# Fitting a minibinder to the loops of a ferredoxin

The surface this binder covers is mostly loop: a cysteine-rich stretch, a neighbouring helix, and the tail that follows that helix. It belongs to a cyanobacterial ferredoxin, a small iron-sulfur electron carrier. All structures and binding effects here are computed, and none has been measured.

The target sequence is: MKTYQIELVNRNNFTLNVAADKYILDAVEAAGVKLPVGCRYGACITCAARILSGEVEQTKAIALKPQQAAKGYVLLCIATPRSDCKFEVGVECQKELYVNPFISYQRTVIS

The starting design, a helical minibinder of 87 residues, is: QDLFDEILEEAKKMKELPKKEMAEIMKKYPAIAEFHSQVNYYKNANNLKPDDPEFILYMREYFKKDESLFKNIPKKYLIKMIKFQLQ

The predicted pose of the binder on its target:
Amino acid sequence: MKTYQIELVNRNNFTLNVAADKYILDAVEAAGVKLPVGCRYGACITCAARILSGEVEQTKAIALKPQQAAKGYVLLCIATPRSDCKFEVGVECQKELYVNPFISYQRTVIS
Amino acid sequence: QDLFDEILEEAKKMKELPKKEMAEIMKKYPAIAEFHSQVNYYKNANNLKPDDPEFILYMREYFKKDESLFKNIPKKYLIKMIKFQLQ
């Protein structure tokens, strides 16, 4: 099976090889990196990351709006690589996905 | 007794809910998917645990702010929505 290099730029440029038929989140977790996870079935956006370069297949990303996908958001729990990719990952890359009236009540910096 | 408190009490009694079942509920009810994503974002951004009072309060306020979004969803699915967050 073809494998691609995946780089997590905001995790000290951590890299790993991921097969084209494997979910990126599963591979990242197997390598010991903890990332946001929710349903694992593309029905929520909790696992969203931002692709900086490369291509993925994520047809199962039902919860991701077309505009969000166009901005480079990827649901890592059901995304498989189609090239070498670079991602921003974690809650710190998700801020613009969430607009709600409680933003003014946040007491901590999104890490 | 408000509706969220009733749902929370019922959710605490419920057995573990599989992720696959919850995903099907989220596909069926977009308001539940949005609730799930939003409250998890808050929890993760603030390093809260599922049982932290601040997280419970946030879920309550989110639910009550737009309670009409949940009006046409059967109560059993709202209970599951909250249960999934508590596990």
């Amino acid at each position: 099976m073809k494998t691609y290099q995946i780089e997590l730029v905001n995790r000290n440029n951590f890299t790993l090889n991921v097969a084209a038929d494997k979910y990126i989140l599963d591979a990242v977790e197997a390598a010991g990196v903890k990332l946001p996870v929710g349903c694992r079935y593309g029905a929520c956006i909790t696992c969203a990351a931002r692709i900086l370069s490369g291509e993925v297949e994520q047809t199962k990303a039902i919860a991701l709006k077309p505009q969000q996908a166009a901005k480079g958001y990827v649901l890592l729990c059901i995304a498989t690589p189609r090239s070498d990719c670079k991602f921003e990952v974690g809650v710190e890359c998700q801020k613009e996905l969430y607009v709600n009236p409680f933003i003014s009540y946040q007491r901590t910096v999104i890490s | 007794q408000d509706l969220f408190d009733e749902i929370l009490e019922e959710a605490k009694k419920m057995k573990e809910l599989p992720k696959k079942e919850m995903a099907e509920i989220m596909k069926k009810y977009p308001a539940i998917a949005e609730f799930h994503s939003q409250v998890n974002y808050y929890k993760n951004a603030n390093n809260l645990k599922p049982d932290d009072p601040e997280f419970i309060l946030y879920m309550r306020e989110y639910f009550k702010k737009d309670e009409s979004l949940f009006k046409n969803i059967p109560k059993k699915y709202l209970i599951k929505m909250i249960k999934f967050q508590l596990q």

At the outset, binder helix 2 lies against the cysteine-rich loop, helix 3 runs from that loop to the target's helix, and helix 4 meets the tail. Every replacement is made in the binder, and each design is built on, and compared with, the best design so far.

## The centre of the interface

What happens with S37Y, in helix 3? Predicted binding is far weaker. The original serine hydrogen-bonds to the backbone of target I45 and rests against target Y98, to which its own backbone also bonds. With tyrosine, the binder has no reliable placement, perhaps because the ring is too large for this spot.

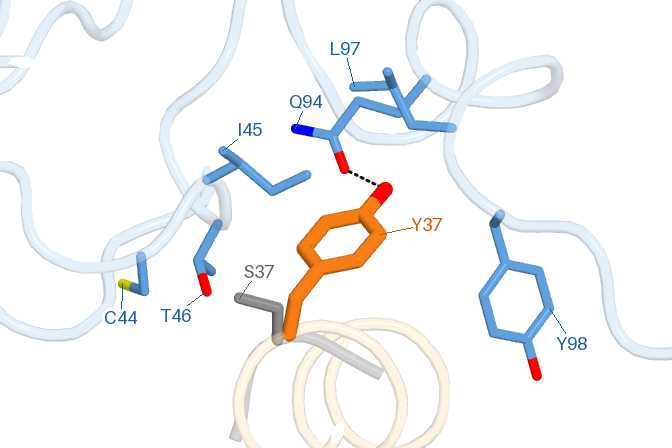
S37Y is shown near target I45 and Y98, with the old side chain gray, the new one orange and target residues blue. Each close-up shows one of several predicted models, with close polar atoms joined by dashes; a bond that most other predictions lack is treated as absent in the text.

What about the opposite extreme, S37G? This design is also far inferior by the score, and its position on the target is uncertain. Glycine has no side chain to offer the backbone of target I45, and its flexibility may also loosen the helix.

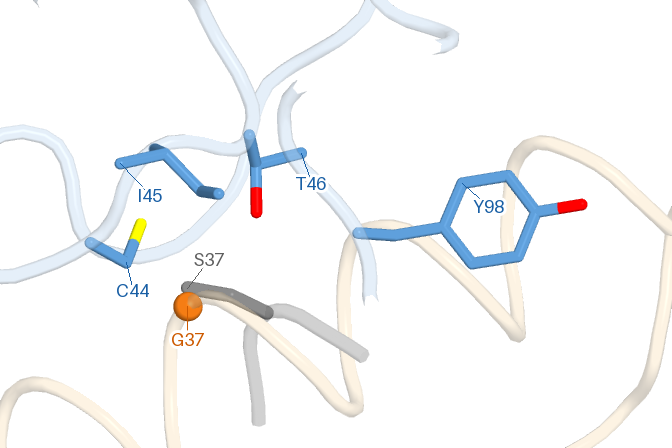
S37G is shown with target C44, I45, T46 and Y98.

## The two flanks

How does K65R, in helix 4, fare? Predicted binding is greatly reduced. The lysine only grazes target P101, yet arginine, with the same charge, leaves no dependable model of the complex. So slight a starting contact does not explain so large a loss.

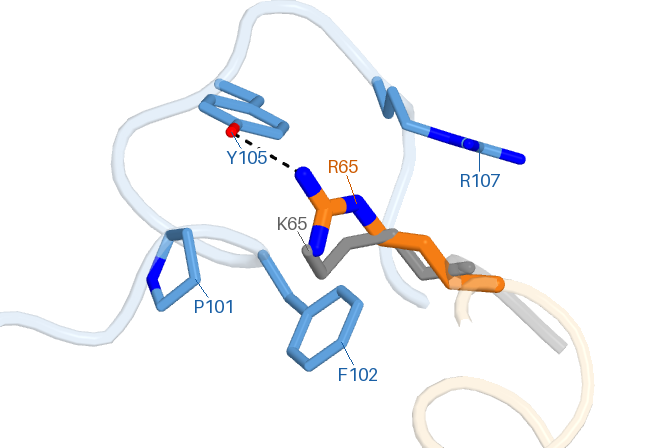
K65R appears beside target P101, F102, Y105 and R107.

Over in helix 2, what does K20I do? It is predicted to be very harmful. The lysine lies against target Y41, whereas the isoleucine design cannot be placed with confidence. A long, flexible side chain may suit the target's ring better than a branched one.

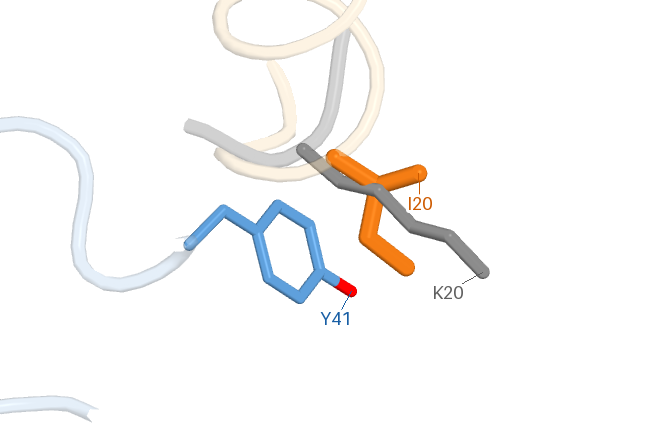
K20I is drawn next to target Y41.

And if helix 4 takes K65A? Predicted binding is improved. Where lysine brushes target P101, alanine settles against target F102. Taken with the arginine result, this suggests that a small nonpolar side chain lets the target's ring lie close to the helix. K65A is carried forward.

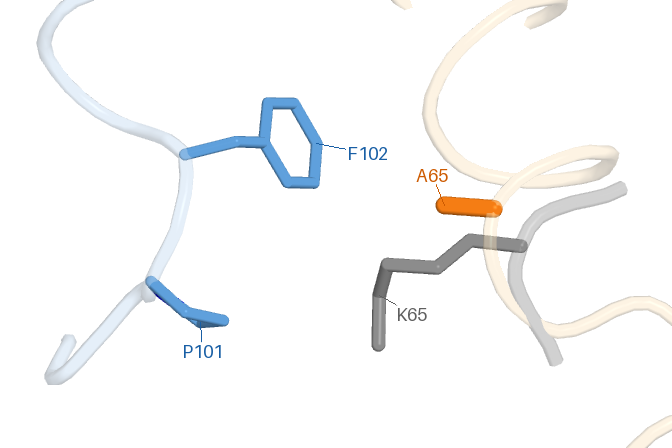
K65A is shown with target P101 and F102.

## Helix 3 and the cysteine-rich loop

What follows from N46D, farther along helix 3? Predicted binding is much weaker. Neither side chain has a lasting contact with the target, but things change elsewhere. Binder N40 gains a hydrogen bond to target T46, while binder K19 loses its hold on target G38 and R40, and binder M26 leaves target C39. The effect seems indirect, and its route is unclear.

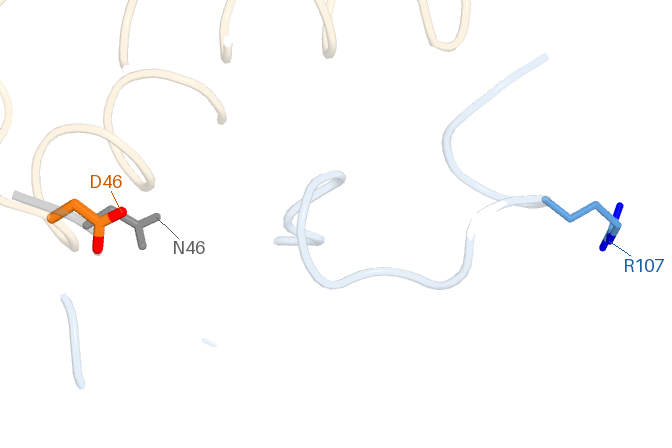
N46D is pictured with target R107.

Next door, how does A45I compare? It is inferior by the score. Alanine just reaches target V91, and isoleucine makes fuller contact with it. That gain does not explain the result, and it shows that more hydrophobic contact need not improve a design.

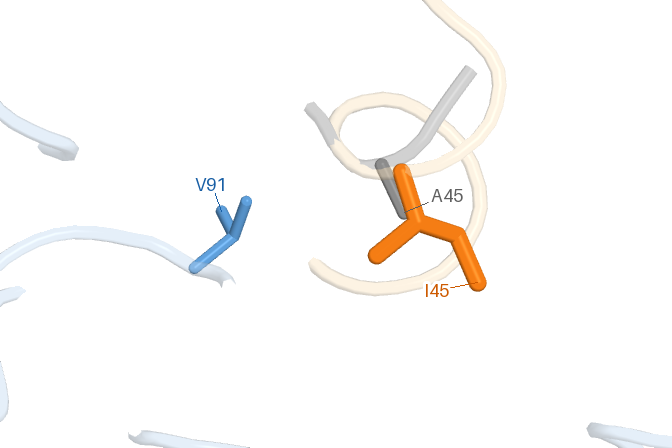
A45I appears beside target V91.

What does K19W bring to helix 2? Predicted binding is reduced. Tryptophan spreads over target C39, R40 and Y41 and removes a positive charge from beside that arginine. However, the lysine's hydrogen bond to the backbone of target G38 is gone, as is the contact of binder K27 with target A43. The bond may be worth more than relief from charge repulsion.

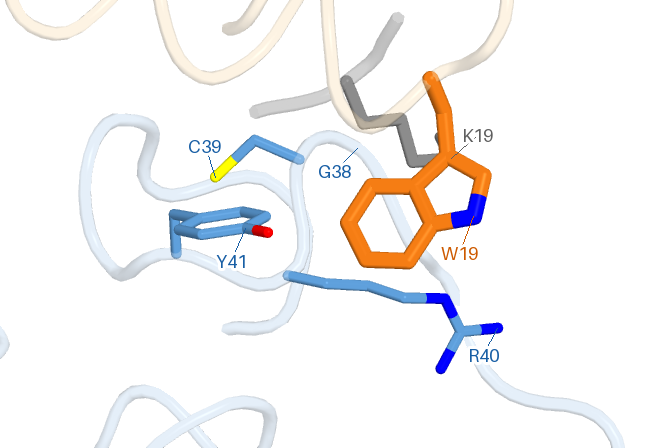
K19W is shown with target G38, C39, R40 and Y41.

What if S37Y, N40L and N46W arrive together? The design is far inferior by the score. No trustworthy arrangement of the complex emerges. Beforehand, binder N40 only skims target T46 and binder N46 has no stable partner. S37Y is damaging alone and could account for the loss, but the other replacements cannot be judged separately.

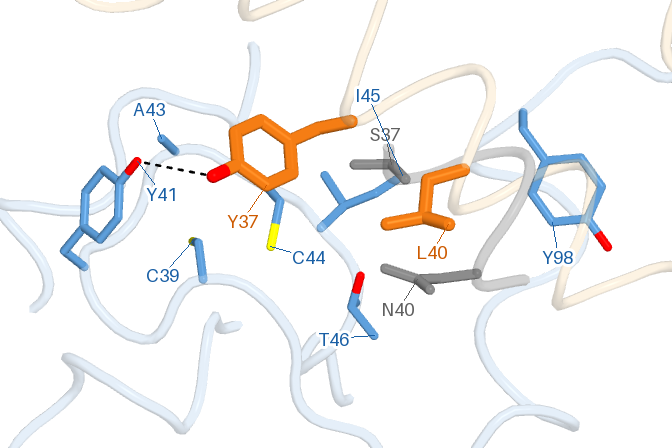
S37Y and N40L are drawn near target C44, I45, T46 and Y98.

How does S37N do? Predicted binding is stronger. Asparagine keeps the hydrogen bond to the backbone of target I45 and nestles among target C44, I45 and Y98. Helix 2 also gains contacts with target C39 and C44, although binder Q38 parts from target Y98. A short amide seems to fill the space while still satisfying the target's backbone. S37N joins K65A in the best design so far.

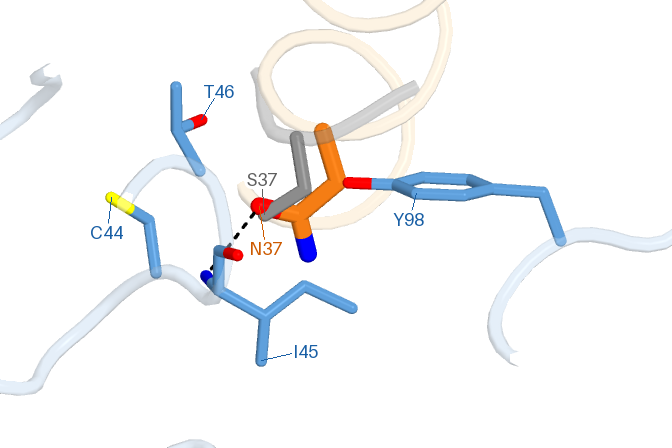
S37N is shown among target C44, I45, T46 and Y98.

## The target's helix and the loops beside it

What is the effect of Y41F in binder helix 3? It is predicted to be harmful. The tyrosine lies across target V91, Q94, K95 and Y98, and phenylalanine keeps all of these but K95. The hydroxyl probably extends the ring's reach toward that lysine, though no hydrogen bond is seen.

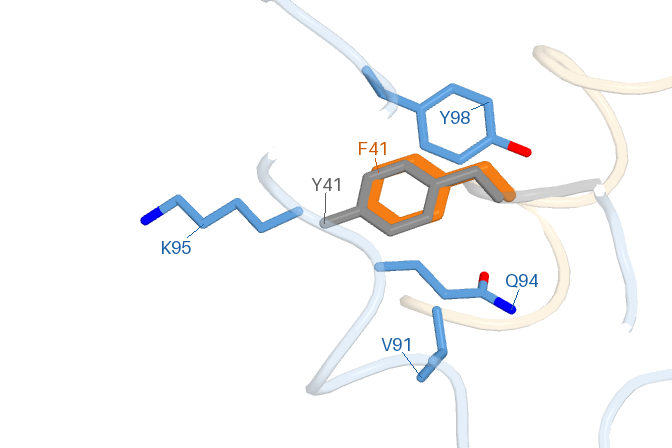
Binder Y41F appears with target V91, Q94, K95 and Y98.

How do K27I, E34D and L57R fare as a set? The design is superior by the score. In helix 2, isoleucine keeps the lysine's contact with target A43 and drops the one with target I62. Binder position 34, in helix 3, has no persistent partner either way, and position 57, in helix 4, loses a faint touch on target T108. These contacts do not explain the gain, and no single replacement can take the credit. All three are carried forward.

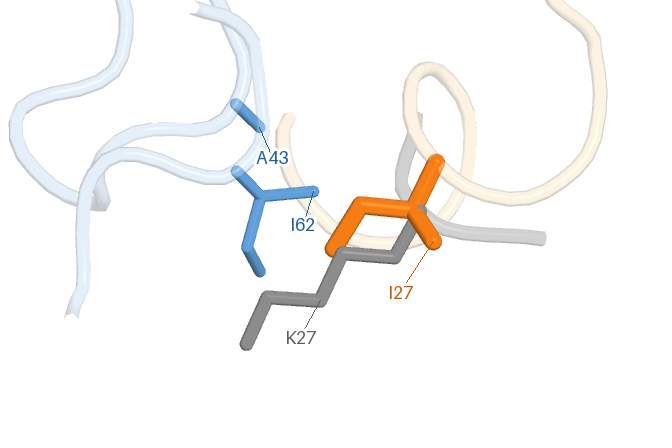
K27I is drawn with target A43 and I62.

What comes of combining A33G, Q38T and Y41F in helix 3? Predicted binding is sharply reduced. In the best design so far, binder Q38 hydrogen-bonds to the backbone of target V99 and leans on target P101. The shorter threonine does neither, and glycine gives up a light touch on target A43. Phenylalanine retains the tyrosine's partners, but the binder shifts, and helix 4 loses contacts with target P101 and F102. The blame cannot be apportioned.

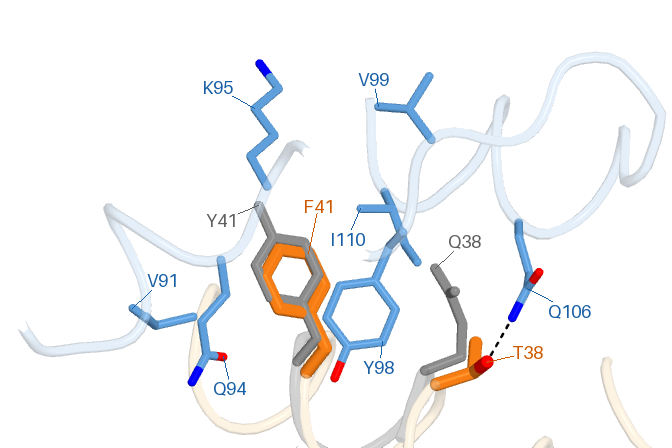
Binder Y41F and Q38T are shown near target V91, K95, Y98 and V99.

And H36L, in the same helix? Predicted binding is far weaker. At this stage the histidine touches target C44 and hydrogen-bonds to target T46. Leucine merely grazes that threonine, and binder A23 and M26 both lose target C39. The polar ring may help hold the whole loop against the binder.

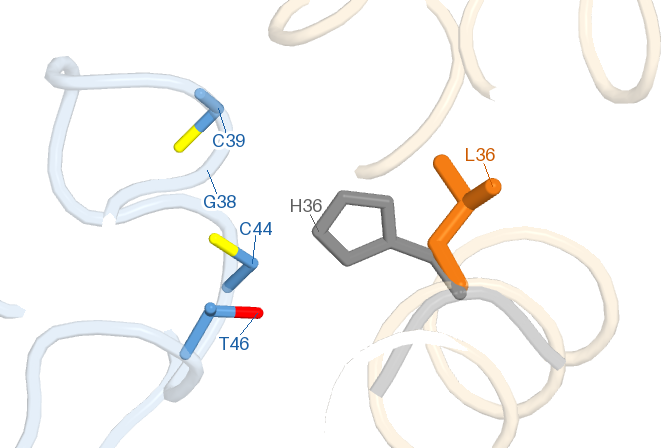
H36L appears beside target G38, C39, C44 and T46.

Where do K20L, D34N and A45I leave the design? It is inferior by the score. Leucine still meets target Y41, binder position 34 remains unengaged, and isoleucine presses on target V91. Meanwhile binder Q38 and Y58 lose contact with target P101 and F102, respectively. A45I is unfavourable alone and may contribute, but its share here is unknown.

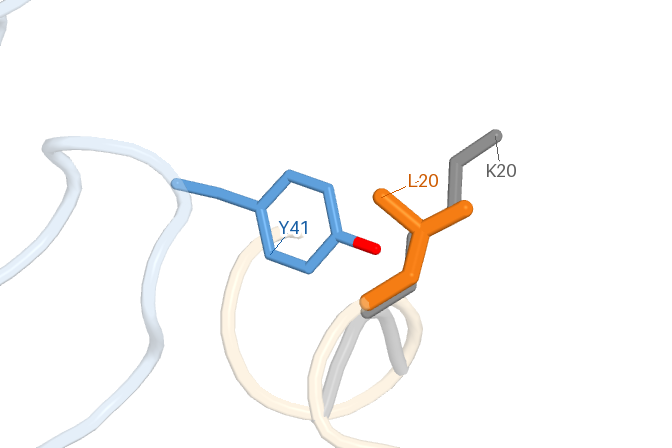
K20L is pictured next to target Y41.

What about Y41E with D66E and F84A? The combination is predicted to be very harmful, and the binder's placement becomes unreliable. It alters the tyrosine lying along the target's helix, a loop aspartate touching target R107, and a helix 6 phenylalanine that skims target G38. Trading the broad tyrosine ring for a charge is a plausible cause, though not an isolated one.

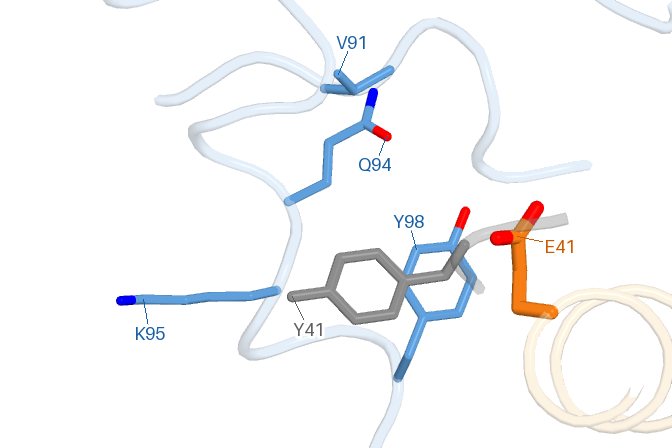
Binder Y41E is drawn with target V91, Q94, K95 and Y98.

## Around the target's cysteines

How does a design with A23S, N37F and L69A compare? It is far inferior by the score. Serine keeps the alanine's contacts with target C39 and Y41, and L69A, in helix 5, removes a marginal contact with target R107. Phenylalanine reaches target I45, T46, Q94, L97 and Y98, but the hydrogen bonds that binder N37 now makes to target I45 and Y98 disappear. That fits the earlier trouble with a ring here, although the other replacements may contribute.

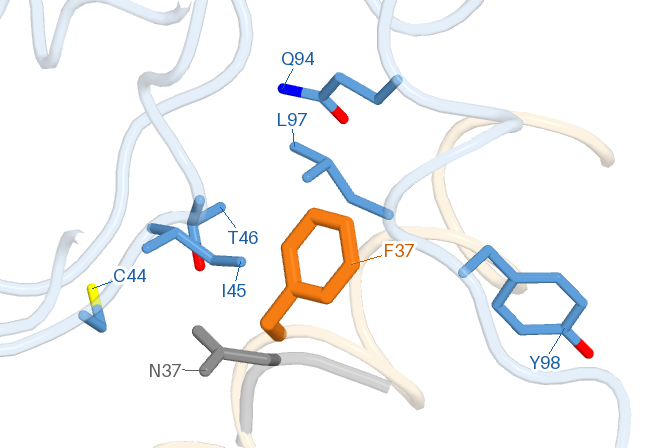
N37F is shown among target I45, T46, Q94, L97 and Y98.

What does A23P do in helix 2? Predicted binding is greatly reduced. Proline stays against target Y41 but loses target C39, and binder K19 loses both that cysteine and its hydrogen bond to target G38. Proline cannot donate a helical backbone hydrogen bond, so it probably distorts the turn that carries the lysine.

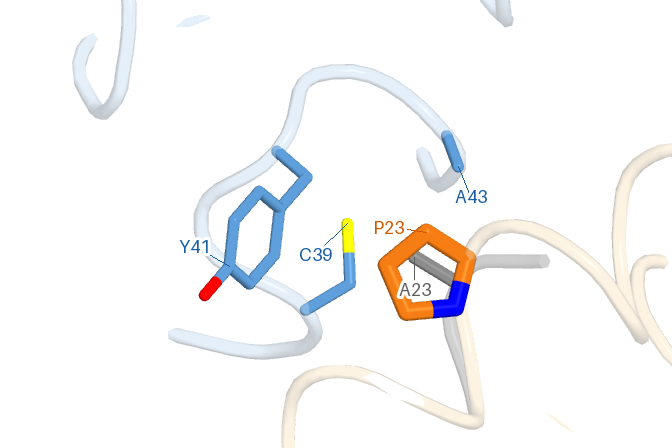
A23P appears with target C39, Y41 and A43.

What difference does one extra methylene make, in N37Q? Predicted binding is much weaker. Glutamine still touches target C44, I45 and Y98 and still bonds to the I45 backbone. Yet the binder's backbone bond to target Y98 is lost, along with the bond from binder H36 to target T46. The longer side chain may keep its own contacts by nudging its neighbours out of alignment.

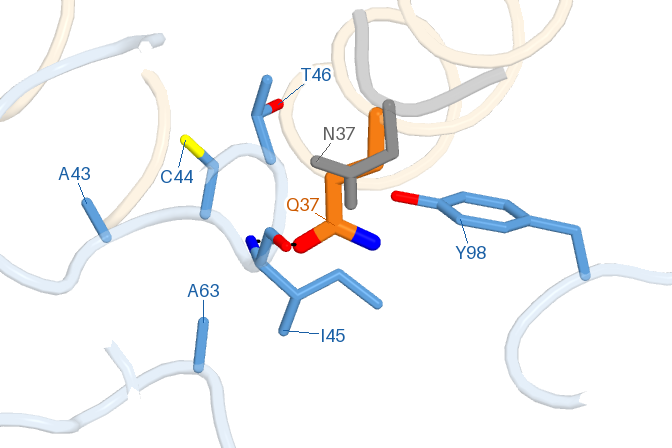
N37Q is drawn near target C44, I45, T46 and Y98.

## The whole interface

The best design overall carries K27I, E34D, S37N, L57R and K65A. Its predicted binding is far stronger than that of the starting design, and its interface is modelled with confidence.

Its sequence is: QDLFDEILEEAKKMKELPKKEMAEIMIKYPAIADFHNQVNYYKNANNLKPDDPEFIRYMREYFKADESLFKNIPKKYLIKMIKFQLQ

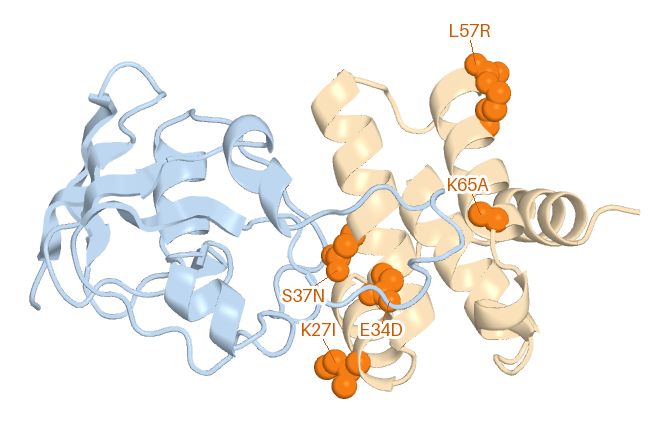
The final complex shows the target in pale blue and the binder in pale orange, with side chains that differ from the start as orange spheres.

So what does this target want from a binder? At the centre, the predictions favor polar side chains of closely matched size: asparagine at binder position 37 for the backbone of target I45, and histidine at 36 for target T46. Glutamine at 38 bonds to the backbone of target V99, though its value is never tested alone. Against the target's helix, binder position 41 does better with tyrosine than phenylalanine.

On the flanks, the predictions favor lysines at binder positions 19 and 20, facing target G38 and Y41, and alanines at 23 and 65, beside target C39 and F102. Binder M26 and I27 cover target A43, while binder Y58, E61 and Y62 meet the tail at target P101 and F102.

The predictions argue against rings, glycine or glutamine at binder position 37, leucine at 36, proline at 23, isoleucine at 45, aspartate at 46 and arginine at 65. More broadly, they favor keeping the hydrogen bonds to this target's loops over exchanging them for hydrophobic bulk.